The target was the ascorbate-specific PTS system EIIA component from Bacillota, a phosphoryl-relay protein of bacterial ascorbate uptake.

Target sequence: MQIVAKENIRLGVRAAGWEEAIREAGRLLLQSGQIREAYIDHMIQSVKTLGPYIVIIPGVAIAHARPDETVLAEGVSVITLEKAVAFGNPDNDPVDIVWAFAARSNNGHLETIARLSRFLENDRDLALLRQASDADFAYRLINRTAQP

Starting minibinder, 93 residues: MSEIEKIFEEIRELLKDEDLADKVIEFLEELEEDESELNHMRKAAERRNKRKFKGWMSLGFIDIAYRISDEEFEKLFELFLRFIEAVSKIKKQ

Predicted structure:
């Protein structure tokens, strides 16, 4: 059981700001058939409306929105950014890793969230992800720590 | 009445919105089963970092960010601390 599929990982992405970064992470879910395009707009709008609570630890945002018909399947994507961007979070900016998460209910699939949370606890693995240039390496790194 | 049941009663009185209180309680019940997410929230609670605590909670329950004001969250945070402690005691026993 994996946190993120290899095709949903993209490293060294250029984004001018946080909106573009969320759009790039969401594009991976769109291309994998897991969301409709409008879900990307929903994720961006939730940051505009609610503020940058999605920047959950230093340098890391987990973009998500309320589930609705624009989520076709549960999915996770991740991008790393060539240059970190500000989301407006006073504690955790700037951000260089953006995850996108789509769930089919408000509580989501808590197992997937738990596995992602365990990965994010490991400072060394997170630092390795920040510096990764090889998607195969990133895939193995992320999903290795998700295994029981 | 268990400490967890007392905490849930206090949440219902605080939030007034019965649907919202039900959803907060449902999230806390599911969190009880999820060691990794609970662990992140416990670490934030130990440092009294309310913003980080709310961030982790919103990942599993986005309605907290839409429907609970910052003032309401300040009051709930103390109940969440009691919940975290109560769950920790049960798991150690």
């Amino acid at each position: 059981m994996q946190i993120v599929a290899k095709e949903n990982i993209r490293l060294g992405v250029r984004a001018a700001g946080w909106e573009e970064a969320i759009r790039e992470a969401g594009r991976l879910l769109l291309q994998s058939g897991q969301i409709r395009e409008a879900y990307i707009d929903h994720m961006i709008q939730s940051v505009k409306t609610l503020g940058p609570y999605i920047v959950i630890i230093p340098g890391v945002a987990i973009a998500h929105a309320r589930p609705d018909e624009t989520v076709l399947a549960e999915g996770v994507s991740v991008i790393t950014l060539e240059k970190a961007v500000a989301f407006g979070n006073p504690d955790n900016d700037p951000v260089d890793i953006v995850w996108a998460f789509a769930a089919r209910s408000n509580n989501g699939h808590l197992e997937t969230i738990a596995r992602l949370s365990r990965f994010l606890e490991n400072d060394r693995d997170l630092a390795l992800l920040r510096q990764a240039s090889d998607a195969d390496f990133a895939y193995r790194l992320i999903n290795r720590t998700a295994q029981p | 009445m268990s400490e967890i049941e007392k905490i849930f009663e206090e949440i219902r009185e605080l939030l007034k919105d019965e649907d919202l209180a039900d959803k907060v309680i449902e999230f806390l019940e599911e969190l009880e089963e999820d060691e990794s997410e609970l662990n992140h929230m416990r670490k934030a609670a130990e440092r009294r970092n309310k913003r980080k605590f709310k961030g982790w909670m919103s990942l599993g329950f986005i309605d907290i960010a839409y429907r609970i004001s910052d003032e309401e969250f300040e009051k709930l945070f103390e109940l969440f601390l009691r919940f975290i402690e109560a769950v920790s005691k049960i798991k150690k026993q």

The site spanned a target helix running through Leu110 to Glu121, nonpolar residues including Ile56 and Ile62, and loops bearing His64, Arg66 and Asp91. The binder approached it with its second, third and fourth helices and adjoining loops. All structures and effects on binding were computational predictions, and none was measured. Each trial mutated the reference, meaning the best binder up to that point.

## Trial 1

When binder Ile62 was changed to Asp, predicted binding got worse. This loop isoleucine had rested against target His64, Ala65 and Arg66, whereas the variant could not be placed reliably. A carboxylate is costly to strip of water, which may have outweighed any attraction to the arginine.

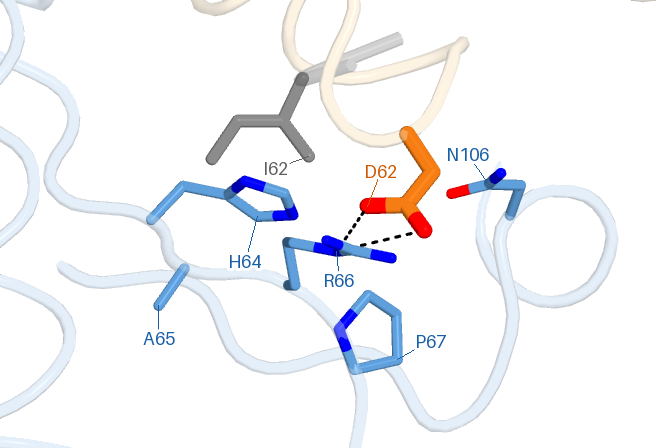
Ile62 to Asp near target His64, Ala65 and Arg66, with the old side chain gray, the new one orange and target residues blue. Here and below, any dashes link polar atoms that lie close in one sampled model; the text goes by what most predictions agree on, which may be fewer bonds.

## Trial 2

Lys54 to Leu, in binder helix 4, neither raised nor lowered the computed affinity. The lysine had only grazed target Tyr53, and the leucine found no lasting partner, so the added hydrophobicity apparently went unused. Binder Ile62 gained contact with target Pro67, but the reference stood.

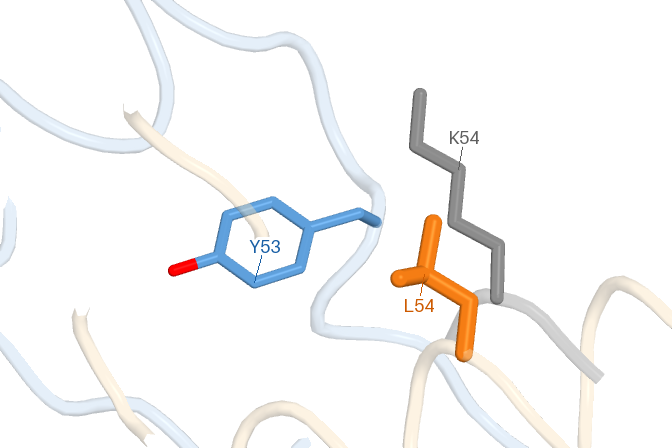
Lys54 to Leu beside target Tyr53.

## Trial 3

The Ser36 to Met variant was predicted to perform worse than the reference. In binder helix 3, the serine had sat against target Ala114 and Arg118 and hydrogen-bonded to the latter's backbone. The variant had no dependable binding geometry. Methionine is longer and lacks a hydroxyl, probably a poor match for so close an approach.

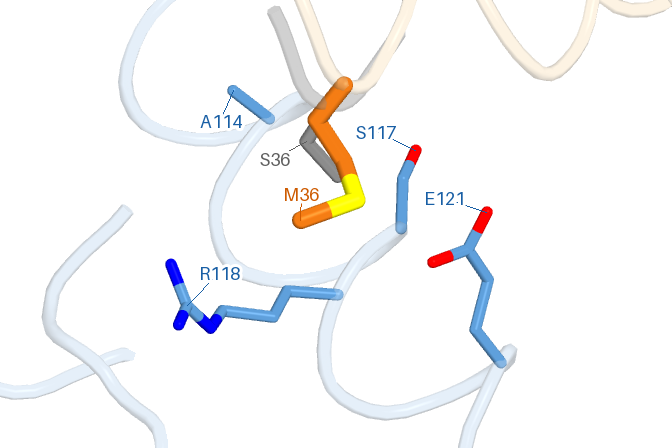
Ser36 to Met near target Ala114, Ser117, Arg118 and Glu121.

## Trial 4

The expected effect of Ile62 to Glu on affinity was detrimental. Isoleucine's contacts with target His64, Ala65 and Arg66 again gave way to an uncertain placement. The extra reach of glutamate did not help, suggesting that negative charge was unwelcome at this binder position.

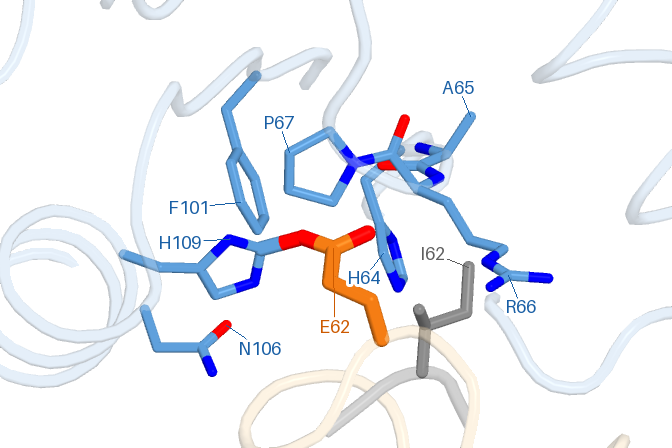
Ile62 to Glu near target His64, Ala65, Arg66 and Pro67.

## Trial 5

With Lys43 to Arg, Trp56 to Val, Gly60 to Leu and Tyr66 to Leu, modelled binding got worse, and no reliable complex emerged. Binder Trp56 had covered target Ile56, Ile57 and Ser117, and binder Tyr66 had lain against target Leu50 and Arg66. Gly60 had skimmed target Asn106 and Asn107, while Lys43 had no regular partner. Lost aromatic surface or crowding at position 60 could have been responsible, but neither was isolated.

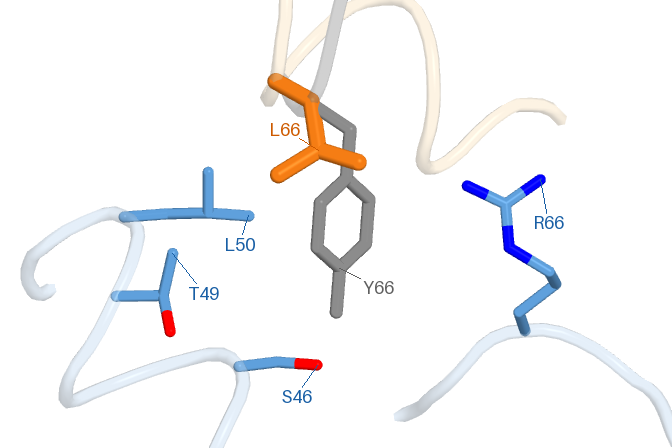
Tyr66 to Leu near target Ser46, Thr49, Leu50 and Arg66.

## Trial 6

His40 to Arg lowered the predicted affinity. From binder helix 3, the histidine had hydrogen-bonded to target Glu121 and the backbone of target Ser117. Arginine might in principle pair with the glutamate, but the variant's position was unresolved. The compact ring probably offered a geometry that the longer side chain could not reproduce.

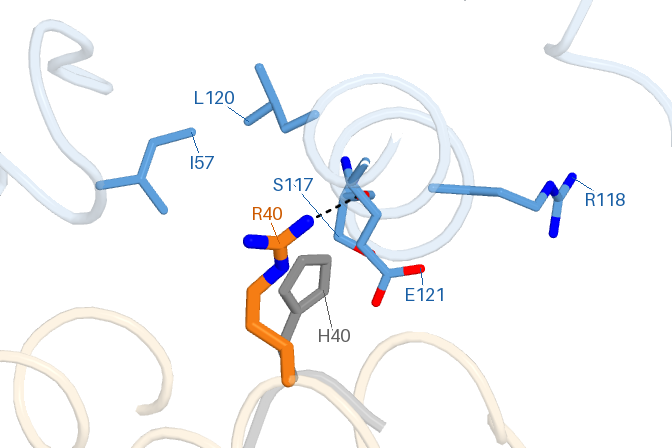
His40 to Arg near target Ser117, Leu120 and Glu121.

## Trial 7

The variant combining Ile7 to Val, Glu37 to Leu, Ile62 to Pro and Ala65 to Pro was predicted to perform far better and became the reference. Binder Glu37 had only brushed the target helix, whereas Leu37 settled against target Ile113, a suitably nonpolar partner. Pro62 exchanged isoleucine's contacts for target Pro67, Asn106 and His109. Position 65 still just touched target Leu50, and position 7 stayed out of the interface.

Binder Arg51 also reached target Tyr53, and binder Ser58 hydrogen-bonded to target His64. Better nonpolar packing and a loop stiffened by prolines were plausible causes, although their shares could not be separated.

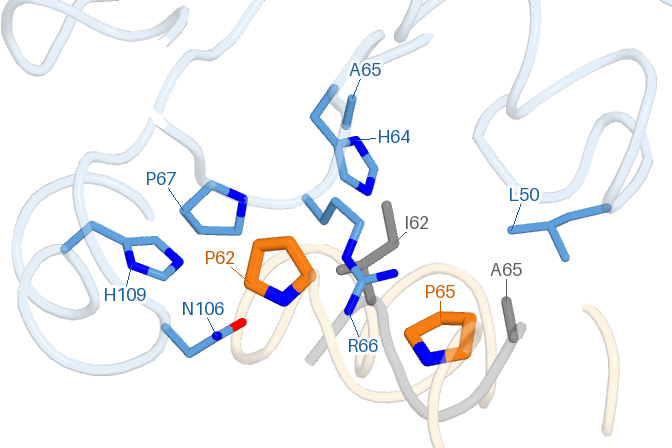
Ile62 to Pro and Ala65 to Pro near target Leu50, Pro67, Asn106 and His109.

## Trial 8

The computed effect of Phe27 to Trp, Leu37 to Val, Trp56 to Tyr and Tyr66 to Asn was strongly detrimental. All had been contact residues: Phe27 with target Leu110, Leu37 with target Ile113, Trp56 with target Ile56 and Ser117, and Tyr66 with target Leu50 and Arg66. The variant lacked a credible docked position. Enlarging the first side chain while shrinking the others presumably spoiled the fit.

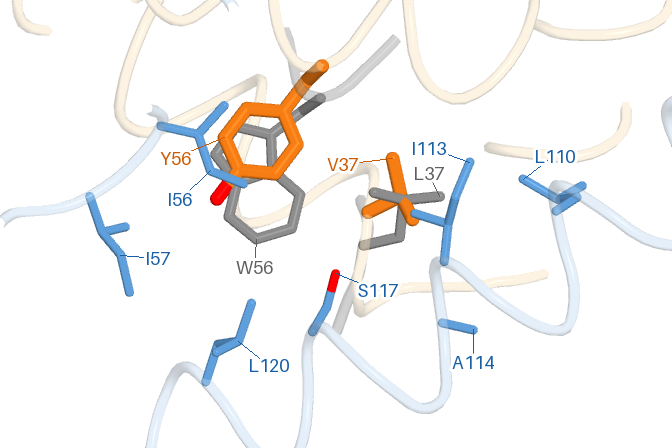
Trp56 to Tyr and Leu37 to Val near target Ile56, Ile113 and Ser117.

## Trial 9

With Lys52 to Ala, in binder helix 4, predicted binding got much better, and the mutation was carried forward. Both residues made only marginal contact with target Ile56. Elsewhere, binder Asn39 gained a hydrogen bond to target Glu121, His40 reached target Leu120, and Asn49 met target Asp91, while Asp34 and Phe61 lost packing against target Ala114 and Asn106, respectively. Removing a long, charged side chain beside a nonpolar patch may have let the binder seat better.

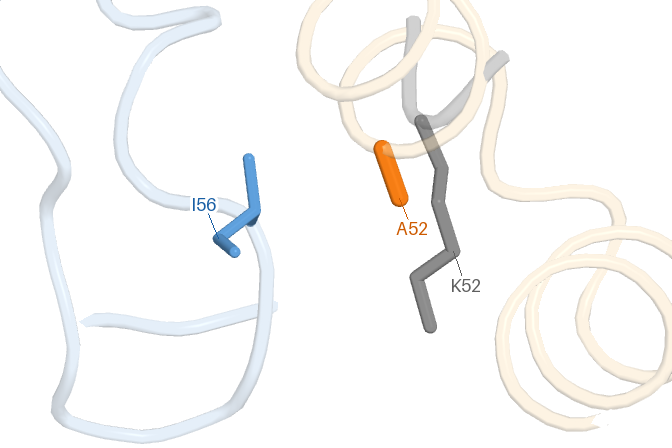
Lys52 to Ala beside target Ile56.

## Trial 10

Together, Asp34 to Glu, Leu37 to Phe, Gly55 to Arg and Gly60 to Ala sharply lowered the modelled affinity. Binder Glu34 failed to keep aspartate's salt bridge to target Arg118, and position 37 shifted from target Ser117 to Ile113. Arg55 turned glycine's faint contacts into packing against target Tyr53 and Ile56 and a salt bridge to target Asp91, while position 60 remained marginal. The contacts gained in trial 9 disappeared, suggesting that the added bulk had displaced the binder.

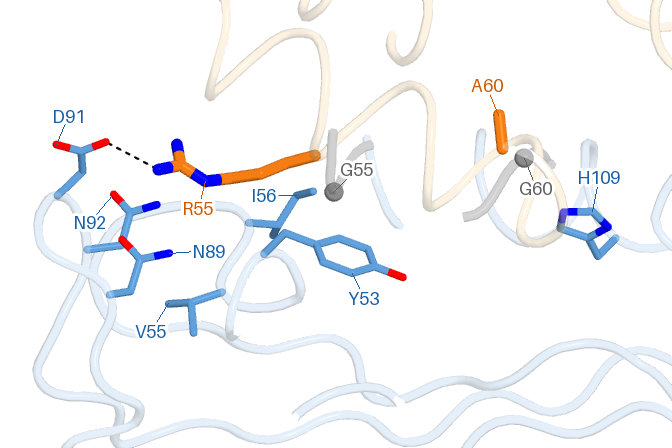
Gly55 to Arg and Gly60 to Ala near target Tyr53, Ile56, Asp91 and His109.

## Trial 11

The Trp56 to Met variant was predicted to perform far worse than the reference. The tryptophan in binder helix 4 had spanned target Ile56, Ser117 and Leu120, whereas methionine made only glancing contacts. Binder Ser36 and His40 also lost hydrogen bonds to target Glu121 and Ser117, respectively, and gains elsewhere did not compensate. Hydrophobicity alone seemed insufficient without the broad, rigid indole.

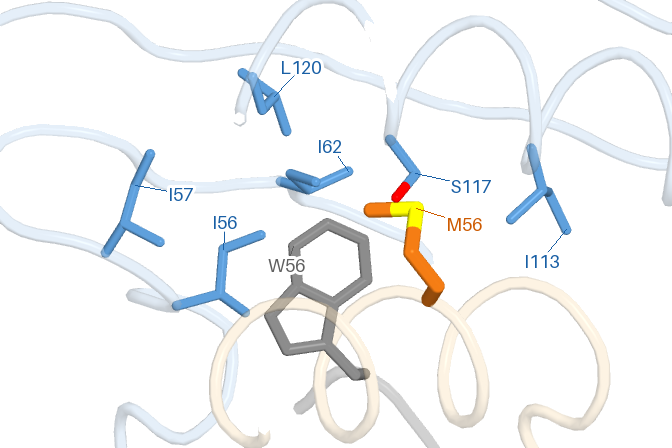
Trp56 to Met near target Ile56, Ile113, Ser117 and Leu120.

## Trial 12

No effect on affinity was expected from Pro62 to Ser, and the proline was retained. The binder loop residue simply exchanged contact with target Pro67 for contact with target Arg66. The position thus appeared to accept a small polar residue, consistent with charge having been the difficulty with Asp and Glu.

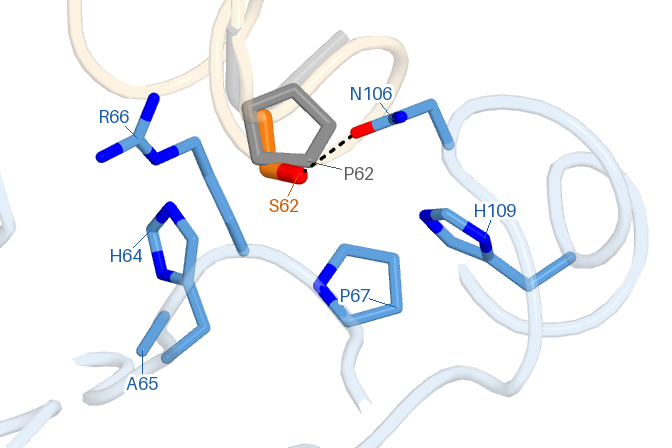
Pro62 to Ser near target Arg66 and Pro67.

## Trial 13

With Ile11 to Val, Glu30 to Phe and Asn49 to Thr, computed binding got better, and this variant became the reference. Glu30, in binder helix 2, had no persistent contact in the preceding reference, whereas Phe30 covered target Leu110 and Ala114. Thr49 kept asparagine's contact with target Asp91, and position 11 remained outside the interface. Binder Arg47 gained hydrogen bonds to target Asn92 and the Asp91 backbone, and Ala52 closed against target Ile56. An aromatic ring on a nonpolar helix face was a likely contributor, though it was not tested alone.

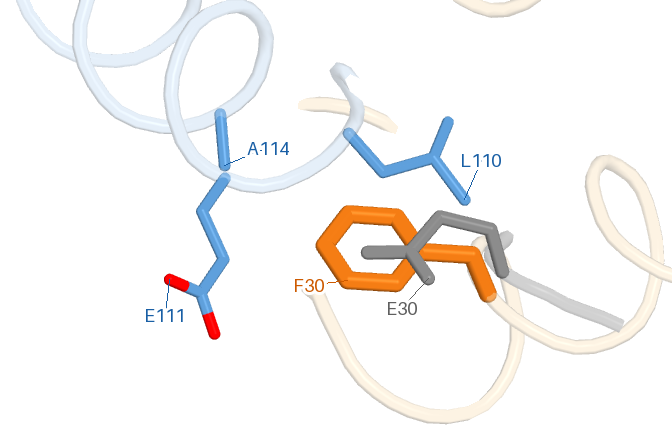
Glu30 to Phe near target Leu110, Glu111 and Ala114.

## Trial 14

Lys23 to Asp, in binder helix 2, lowered the expected affinity. The lysine had lightly touched target Asn106 and Asn107, and the aspartate hydrogen-bonded to the latter. Other hydrogen bonds formed too, but binder Glu26 left target Leu110, and binder Arg47 lost its bonds to target Asp91 and Asn92. The new polar contacts were apparently worth less than those they replaced.

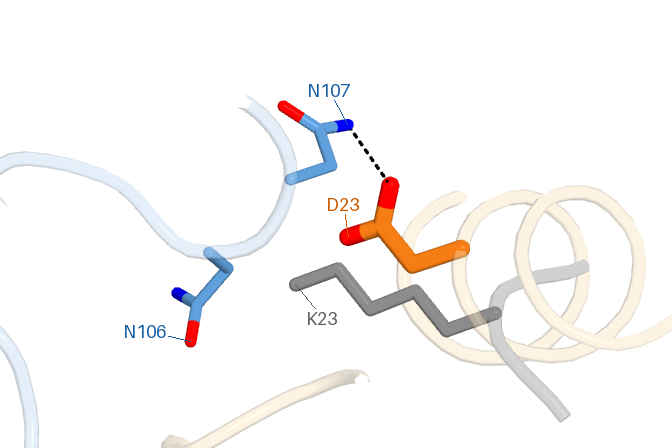
Lys23 to Asp beside target Asn106 and Asn107.

## Trial 15

The variant carrying Lys23 to Asp, Asp34 to Ser, Lys54 to Ala and Ser58 to Val performed far worse than the reference in the predictions. Binder Asp23 made a backbone hydrogen bond with target Asn107, but Ser34 gave up the salt bridge to target Arg118. Ala54 lost lysine's contact with target Tyr53, and Val58, lacking a hydroxyl, kept Tyr53 but lost target His64. Binder Ser36 also released the backbone of target Ser117 and Arg118. These losses may explain why the decline exceeded that with Asp23 alone.

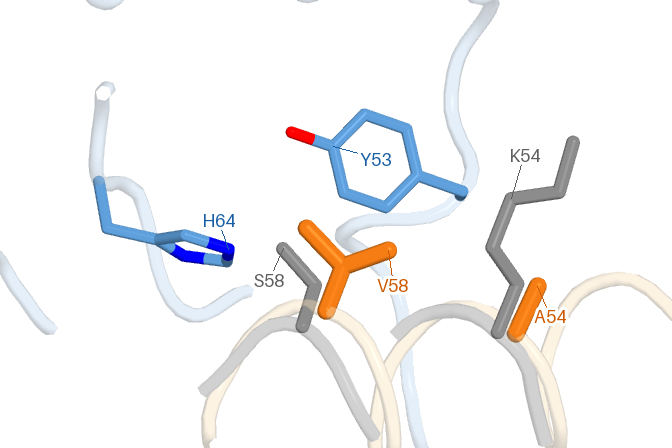
Ser58 to Val and Lys54 to Ala near target Tyr53 and His64.

## Trial 16

The predicted effect of Glu26 to Val, Asp63 to Glu and Tyr66 to Glu was detrimental. Binder Val26 scarcely reached target Leu110, against which the glutamate had rested. Glu63 lost aspartate's backbone hydrogen bond with target Asn106 and only brushed target Arg66. Glu66 formed a salt bridge with that arginine but surrendered tyrosine's packing against it and target Leu50. Neighboring binder residues also lost contacts, so the ion pair seemingly could not offset a looser loop.

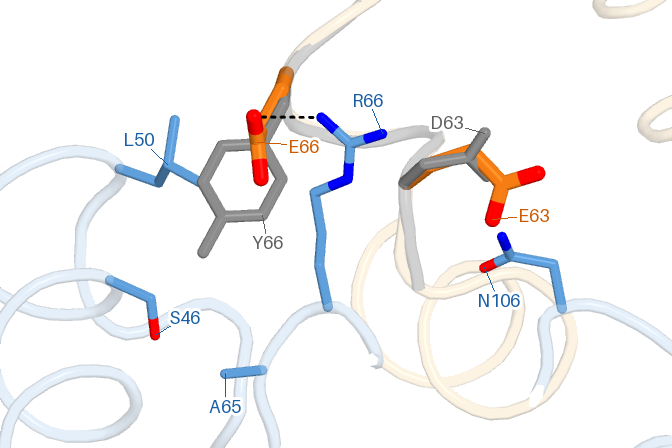
Tyr66 to Glu and Asp63 to Glu near target Leu50, Arg66 and Asn106.

## Trial 17

With Lys23 to Met, Asp34 to Arg and Lys54 to Gly, modelled binding got much worse. Binder Met23 had no stable partner, and Gly54 kept only a trace of the contact with target Tyr53. The charge reversal at position 34 replaced the salt bridge to target Arg118 with one to target Glu111. Binder Ser36 again lost its hydrogen bonds to the target backbone, hinting that the original pairing had helped position helix 3, although the other mutations may have contributed.

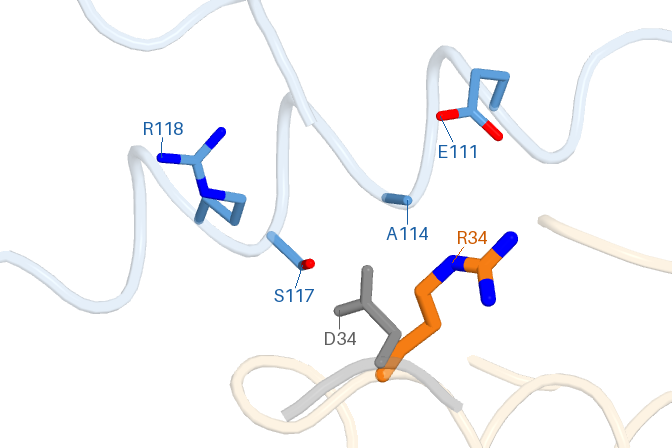
Asp34 to Arg near target Glu111, Ala114 and Arg118.

## Final design and interface preferences

The best design was that of trial 13, with a confidently modelled interface and far better predicted binding than the start. It carried Ile7 to Val, Ile11 to Val, Glu30 to Phe, Glu37 to Leu, Asn49 to Thr, Lys52 to Ala, Ile62 to Pro and Ala65 to Pro.

Final sequence: MSEIEKVFEEVRELLKDEDLADKVIEFLEFLEEDESLLNHMRKAAERRTKRAFKGWMSLGFPDIPYRISDEEFEKLFELFLRFIEAVSKIKKQ

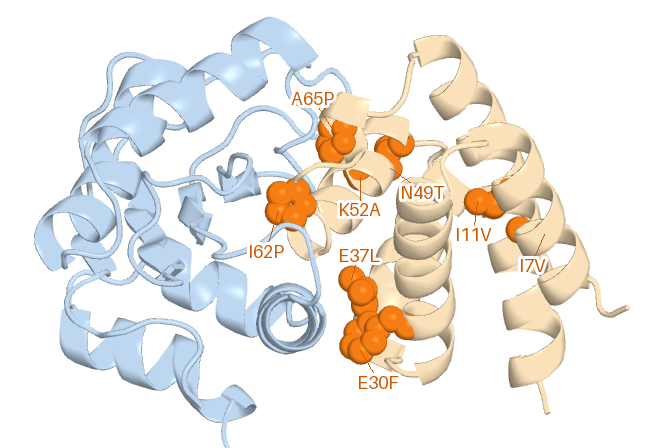
The whole final complex, with the target pale blue, the binder pale orange and side chains differing from the start shown as orange spheres.

The predictions favored nonpolar cover for the target's Ile56 and the helix face from Leu110 to Leu120. Single mutations supported a large aromatic at binder position 56 and a small residue at 52. Phe30, Leu37 and Tyr66, the last against target Leu50 and Arg66, were supported only by combined mutations.

Around this core, the predictions favored compact polar side chains, especially binder Ser36 and His40 along target Ser117, Arg118 and Glu121. Less directly, they supported binder Asp34 opposite target Arg118, Ser58 opposite target His64, and Arg47 and Arg51 near target Asp91. Binder position 62 accepted proline or serine.

The changes to avoid, on these predictions, were acidic residues at binder positions 62 and 23, long side chains at 36 and 40, a smaller residue at 56, and new salt bridges made at the expense of existing contacts.